# Fitting a minibinder to a MEDS domain

The site on this MEDS domain-containing protein from Bacillaceae mixes aromatic rings with charged side chains and exposed loop backbone. A binder has to cover the greasy parts without depriving the polar groups of the hydrogen bonds they normally get from water. All structures and outcomes here are computed predictions, and none comes from an experiment.

Target sequence: MKTKLHELLLGNKSAHLLYAFNSMDNYMKTVVRYILDGIAKDQSIILIENEKYLPFVMRELKIHLTDNELEKIHIVNNFDFYFSTGSYHPPAILGHIEKMYKPLLDQNKSIRTWTHVEWSTIEGPLAIVEELEKVVDKLSADLGLTIMCAYEEEGMPESLRLSLLRTHKFILNDDGVDYSDYYDMENIIEI

Starting binder, 65 residues: MEEKLSKELIEEALRLIEKIDEKVDDDNEKYKKMKKKVMKIIKQGDPTSLYIAISFLKNEYDLVQ

A model of the two together, with the target as the first chain:
């Protein structure tokens, strides 16, 4: 059964979502709609984005939002986010996430996060990406956070795709949001 | 196998840096900061970090063209 993203988010205190995108045009429509929906719900937005995409996202947002509404959007460069300690290290990235979220949560702010995640077509050790996404998944559930993780799909290794399907409860596609069939696989095996 | 993968990743990162260096001015502070971090990753010999960092170098090359 397909569910619209808006309806899913109203019914859930937390969501860790995968968006595998295939075009910059669709990406821009999706991220802008996601952010505008969050602002309409009086949420604070954390936008973790690269320098190539950010100007286009902000141009579209400025058409629709007042200066006061734009102040609710906290922009973080995704390279700086992932390499703040100099290496791609999941425990350190988690610590950075918690430090970023804590002031807003202490103010009882509702938070919605969009993260543009970079990956490479060169074959490499993908286990650490899955480790980080598992940590983020737990954080989302524990803190009641809505987190969208956007990955470009073109050229994606099947091993990475499966890792992402195992670590994200919900999958955003053109028809709406689906539950990931791979998300509960570990629980099935143990039972 | 991982030593060969690390060498391949290092060579690709250095190749991209060389290409970007040909296009940017010495006063591009944003790129200089990224380059400094990537060079440190290369020196550390961390193939996972470098694997991820190469995507950012490709984005930077696209920007400077």

Each design is built on the running best and compared with it. Substitutions are always in the binder.

## The binder's helices and loop

The starting binder has no reliably modelled position on the target. The first design, S49F in helix 3, comes out behind in the prediction. A small hydroxyl side chain becomes a bulky ring, but neither version docks convincingly, so contacts cannot explain the loss.

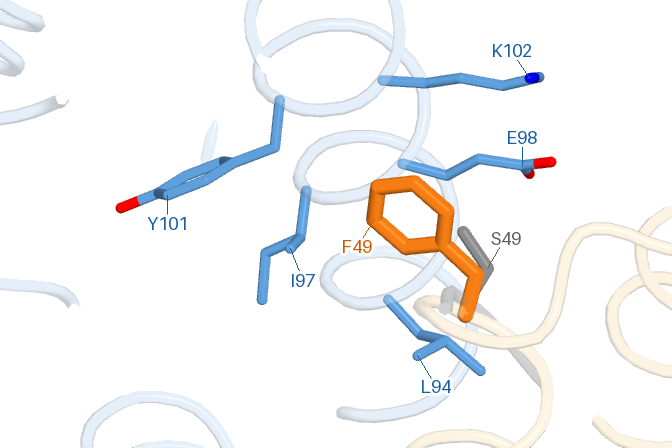
S49F near target L94, I97 and Y101, with the old binder laid onto the new pose, the old side chain gray, the new one orange and target residues blue. These views use one predicted model apiece and draw its polar contacts as dashes; the text counts only contacts that most of the models share.

M34F with V38I, both in helix 2, is predicted to impair binding. Both add hydrophobic bulk. The placement stays uncertain, and their effects cannot be separated.

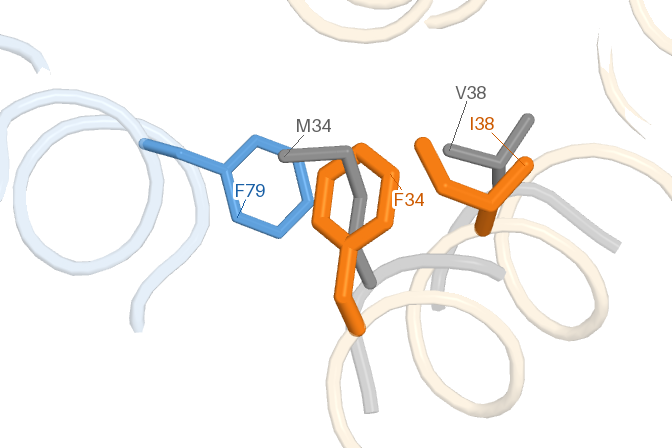
M34F and V38I, with target F79.

F56L in helix 3 is predicted to be deleterious. Leucine keeps the hydrophobic character and gives up the flat ring, though there is no dependable interface to show why that matters.

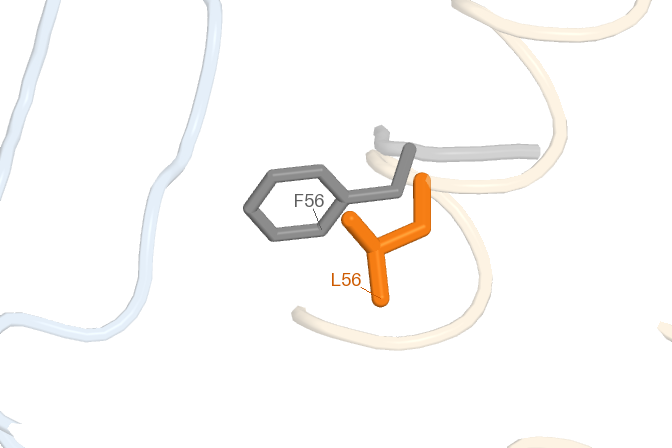
F56L, with the old binder laid onto the new pose and no target residue close enough to draw.

V24I is predicted to be neutral. It adds a carbon to a loop side chain and leaves the docking unresolved.

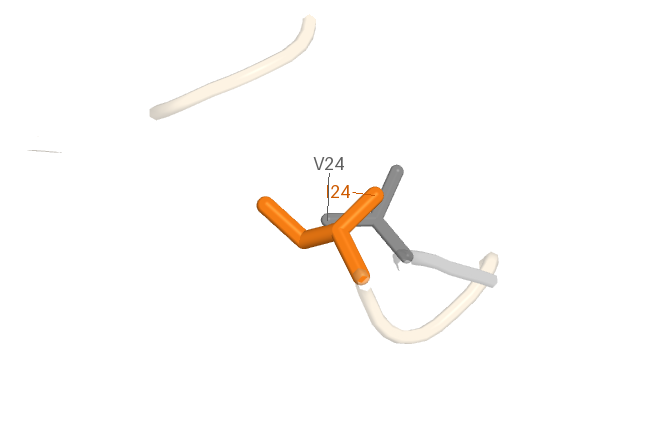
V24I, with no target residue close enough to draw.

For I41L in helix 2, the predicted effect is negative. Moving the side-chain branch keeps the size and changes the shape, but no trustworthy contacts account for the result.

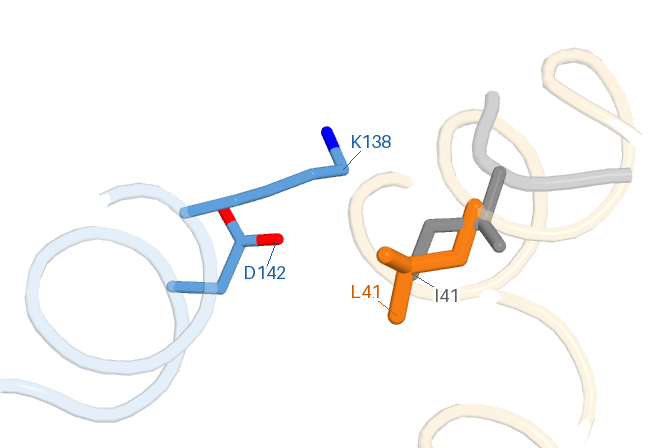
I41L near target K138 and D142, with the old binder laid onto the new pose.

F56K comes out behind in the prediction. A flexible, positively charged chain replaces the helix 3 ring, and the binder still has no settled position.

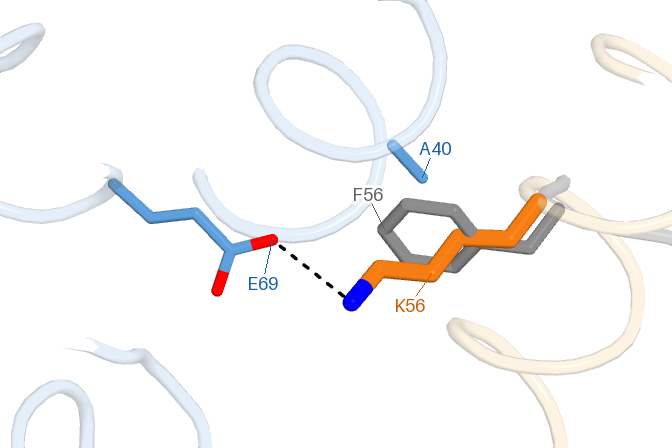
F56K near target A40 and E69, with the old binder laid onto the new pose.

E12K leaves predicted binding about the same. Reversing this charge on helix 1 does not resolve the placement either.

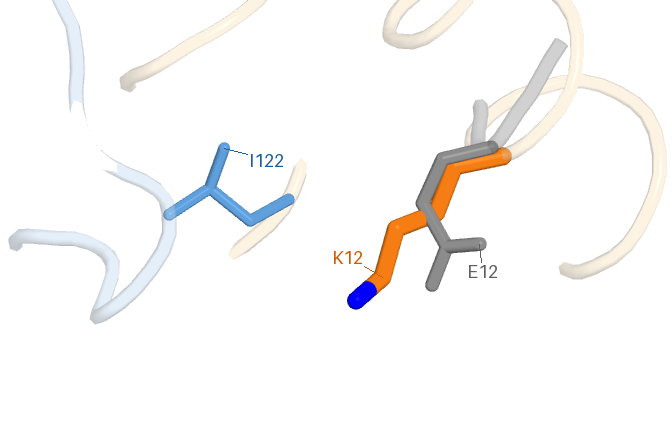
E12K, with target I122.

F56M is predicted to impair binding. Methionine is hydrophobic but lacks the ring's rigidity, and again no reliable contacts can be read. The starting binder remains the running best.

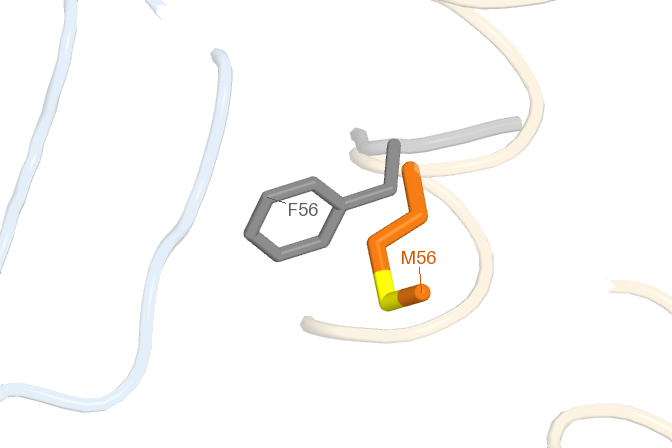
F56M, with the old binder laid onto the new pose and no target residue close enough to draw.

## Helix 3 and the surface facing it

I52M is predicted to improve binding and becomes the running best. The binder now has a well-defined position, with M52 lying against target Y88 and V129. Isoleucine branches right beside the backbone, whereas methionine is long and flexible, so it plausibly fits between these hydrophobic side chains more easily.

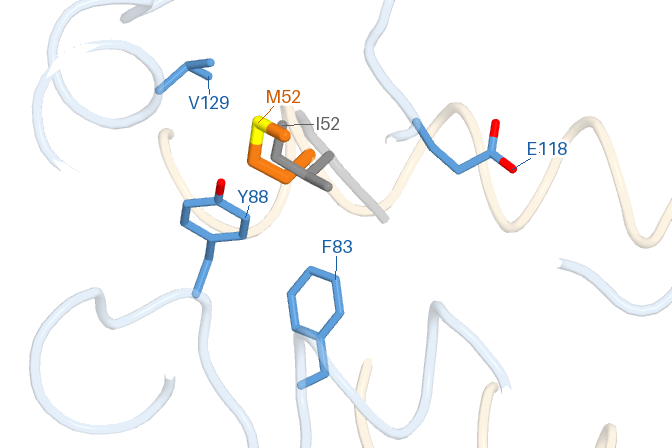
I52M, with target F83, Y88, E118 and V129.

Next door, A53I is predicted to be deleterious. The alanine methyl rests against target F83, and with isoleucine the docking becomes uncertain again. The likely reason is that the helix sits too close to that ring to admit a branched side chain.

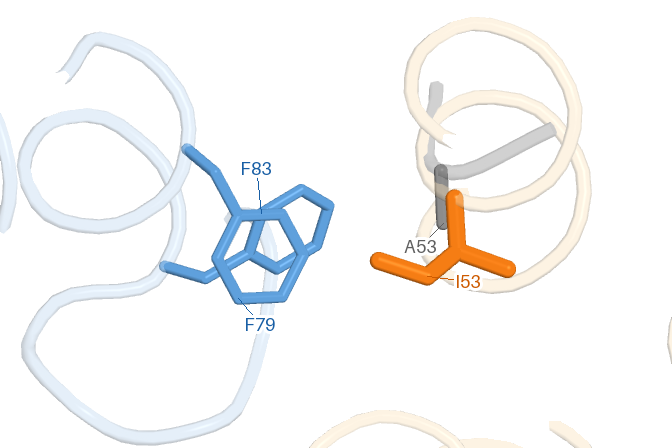
A53I, with target F79 and F83.

K30Y in helix 2 with E60F in helix 3 is predicted to be neutral, so neither is kept. K30 touches target E51 and forms a salt bridge with it. Tyrosine gives up that charge pairing, still touches E51, and reaches target N77 with a hydrogen bond. Position 60 has no consistent partner either way. Binder S55 meanwhile gains contact with target S120 but loses hydrogen bonds to E118 and the W119 backbone, so gains and losses may cancel.

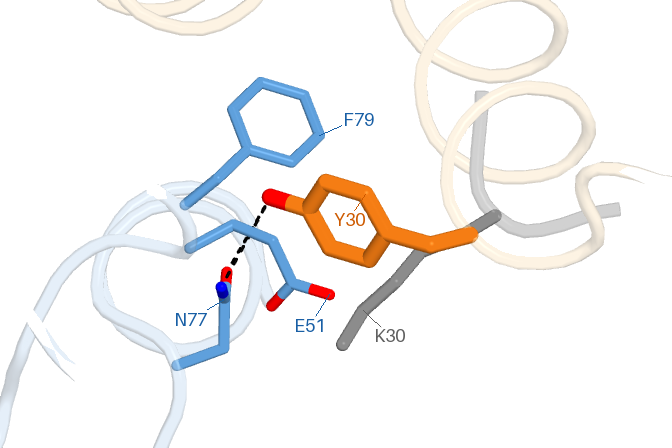
K30Y, with target E51, N77 and F79.

F56M, now on the M52 background, comes out far behind in the prediction. This time there is an interface to read: F56 nestles against target N78, F79, F83 and E118, and with methionine the defined placement is lost. A broad, rigid ring probably fills this partly aromatic pocket as a flexible chain cannot, which also fits the earlier leucine and lysine results.

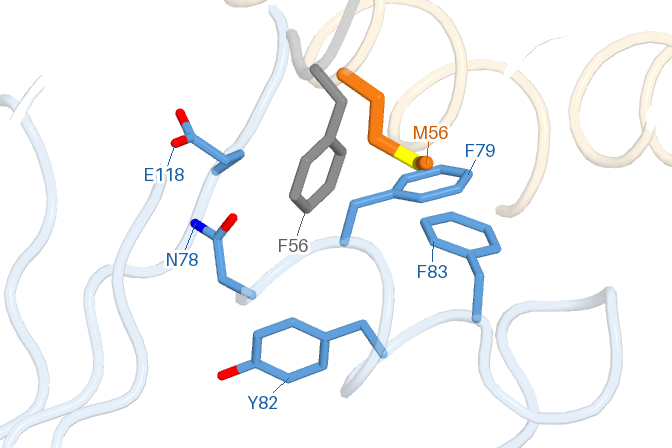
F56M among target N78, F79, Y82, F83 and E118, with the variant laid onto the earlier design's pose.

For P47L with M52Y, both in helix 3, the predicted effect is negative. P47 only grazes target P125, and leucine finds no lasting contact. Y52 meets target Y88 and V129, as methionine does, while binder E60 ends up near the like-charged target E51. That repulsion, a stiffer fit at 52 or the loss of proline could each contribute.

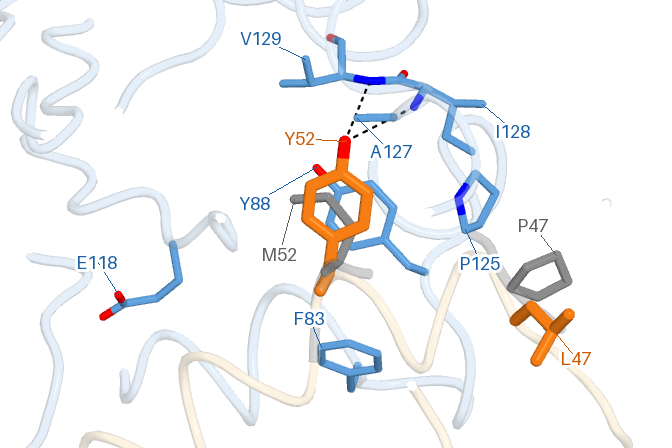
M52Y and P47L, with target F83, Y88, P125, I128 and V129.

## Helices 2 and 3 around the aromatic patch

M34Q in helix 2 is predicted to improve binding by a large margin, and it becomes the running best. Both side chains lie against target F79, so the change shows mostly elsewhere. Binder K37 gains contact with target F83, S49 meets S87, and S55 trades its hydrogen bond to E118 for one to the S120 backbone. Binder L9 and L63 lose their contacts with target I122 and E51, respectively.

Glutamine has about methionine's reach but ends in an amide. It may suit a spot where F79 borders the polar target residues N77 and D80, although the contacts alone do not explain so large a gain.

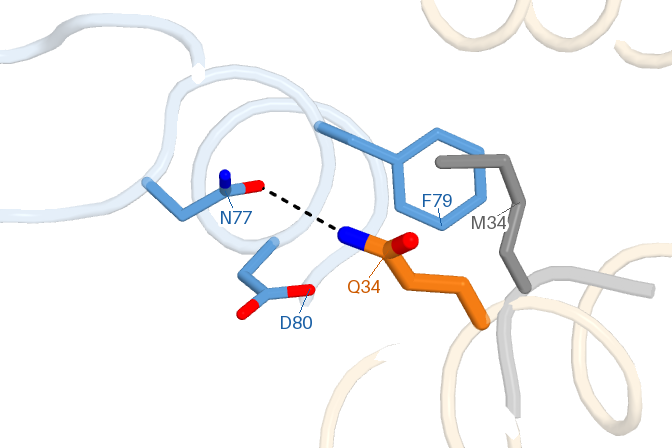
M34Q, with target N77, F79 and D80.

F56N with the loop substitution D62N is predicted to be strongly deleterious. In the running best, F56 sits among target N78, F79, Y82, F83, V117 and E118, while D62 forms a salt bridge with target K52. The substitutions remove both the ring and the charge, and the binder no longer docks reliably. The earlier single substitutions make position 56 a strong suspect, but D62N is never tested alone.

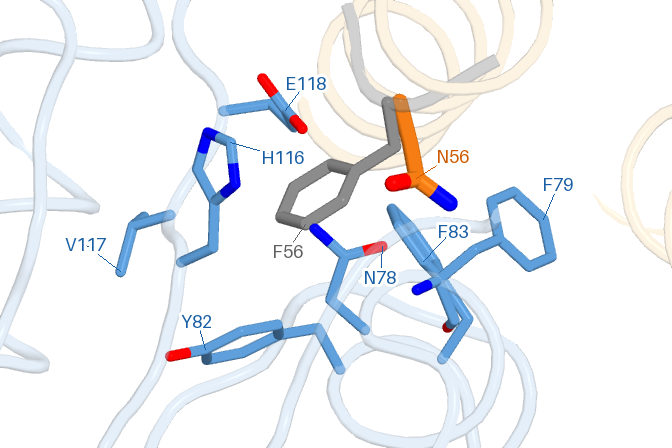
F56N among target N78, F79, Y82, F83, V117 and E118, with the variant laid onto the earlier design's pose.

Q34I with M52F comes out far behind in the prediction. I34 loses the contact that glutamine makes with target F79. F52 keeps target F83, Y88 and V129 but exchanges P125 for I128. Binder T48 and I54 pick up target Y88 and I122, while K37 and A53 come away from F83 and S49 leaves S87. The binder appears to shift off part of the aromatic patch, perhaps because isoleucine is too short or phenylalanine too bulky.

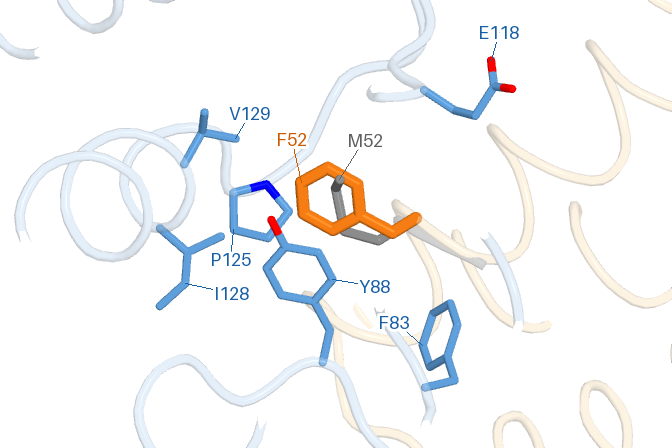
M52F, with target F83, Y88, P125, I128 and V129.

K30V with K37I, both in helix 2, is predicted to be beneficial and is kept. V30 rests against target E51 without the lysine's salt bridge. I37 gives up a hydrogen bond to the target F83 backbone and covers both F79 and F83, a sensible setting for a nonpolar side chain.

Binder K33 also gains a salt bridge with target D80, and K40 and I41 settle against G86, while S55 loses its contact with E118 and its bond to the S120 backbone. Closer packing along helix 2 plausibly outweighs the lost polar bonds, though neither substitution can be credited alone.

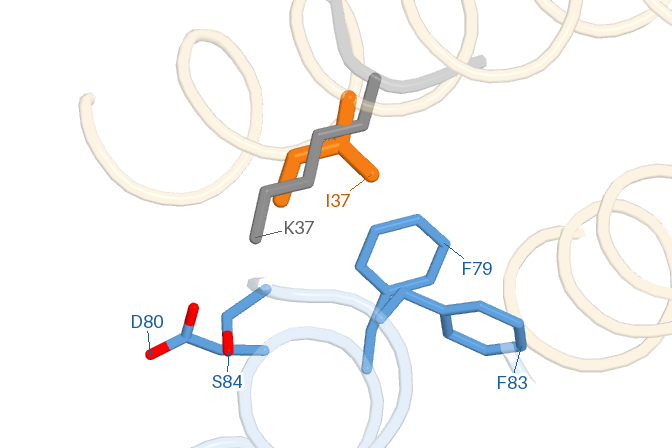
K37I, with target F79, D80, F83 and S84.

## The whole interface

The best design overall carries I52M, M34Q, K30V and K37I. It comes out far ahead of the start in the prediction, with a confidently modelled interface.

Final binder: MEEKLSKELIEEALRLIEKIDEKVDDDNEVYKKQKKIVMKIIKQGDPTSLYMAISFLKNEYDLVQ

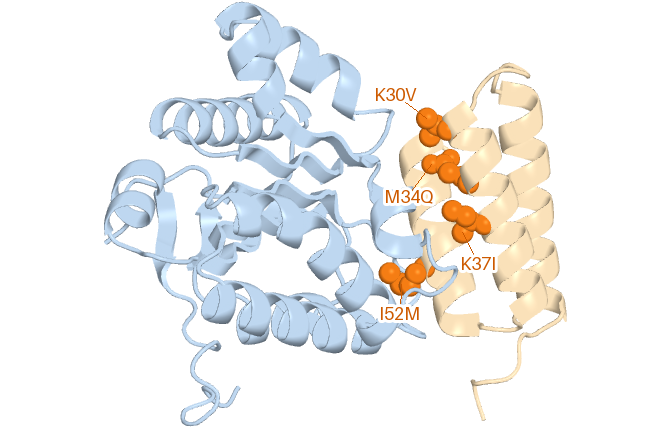
The final complex, with the target pale blue, the binder pale orange and side chains that differ from the start as orange spheres.

The predictions favor a hydrophobic center covering target F79, F83 and Y88. On the binder, that means phenylalanine at 56, a small side chain at 53, and flexible methionine at 52, which in the final model touches target F83, Y88 and I128. Isoleucine at 37, introduced together with valine at 30, extends the cover.

Around that center, the model favors matched polar groups. Binder Q34 lies on target F79 and, in the final design, hydrogen-bonds to N77. Binder K33 and D62 form salt bridges with target D80 and K52, while binder D46, S49 and N59 hydrogen-bond to target H89, the Y88 backbone and E118, respectively. Apart from Q34, these are features of the modelled complex whose individual worth is not established.

The predictions argue against replacing F56 with an aliphatic or polar side chain, or crowding position 53. Aromatic rings at 52 and ring-bearing or branched residues at 34 also look unpromising, though that evidence comes only from paired substitutions.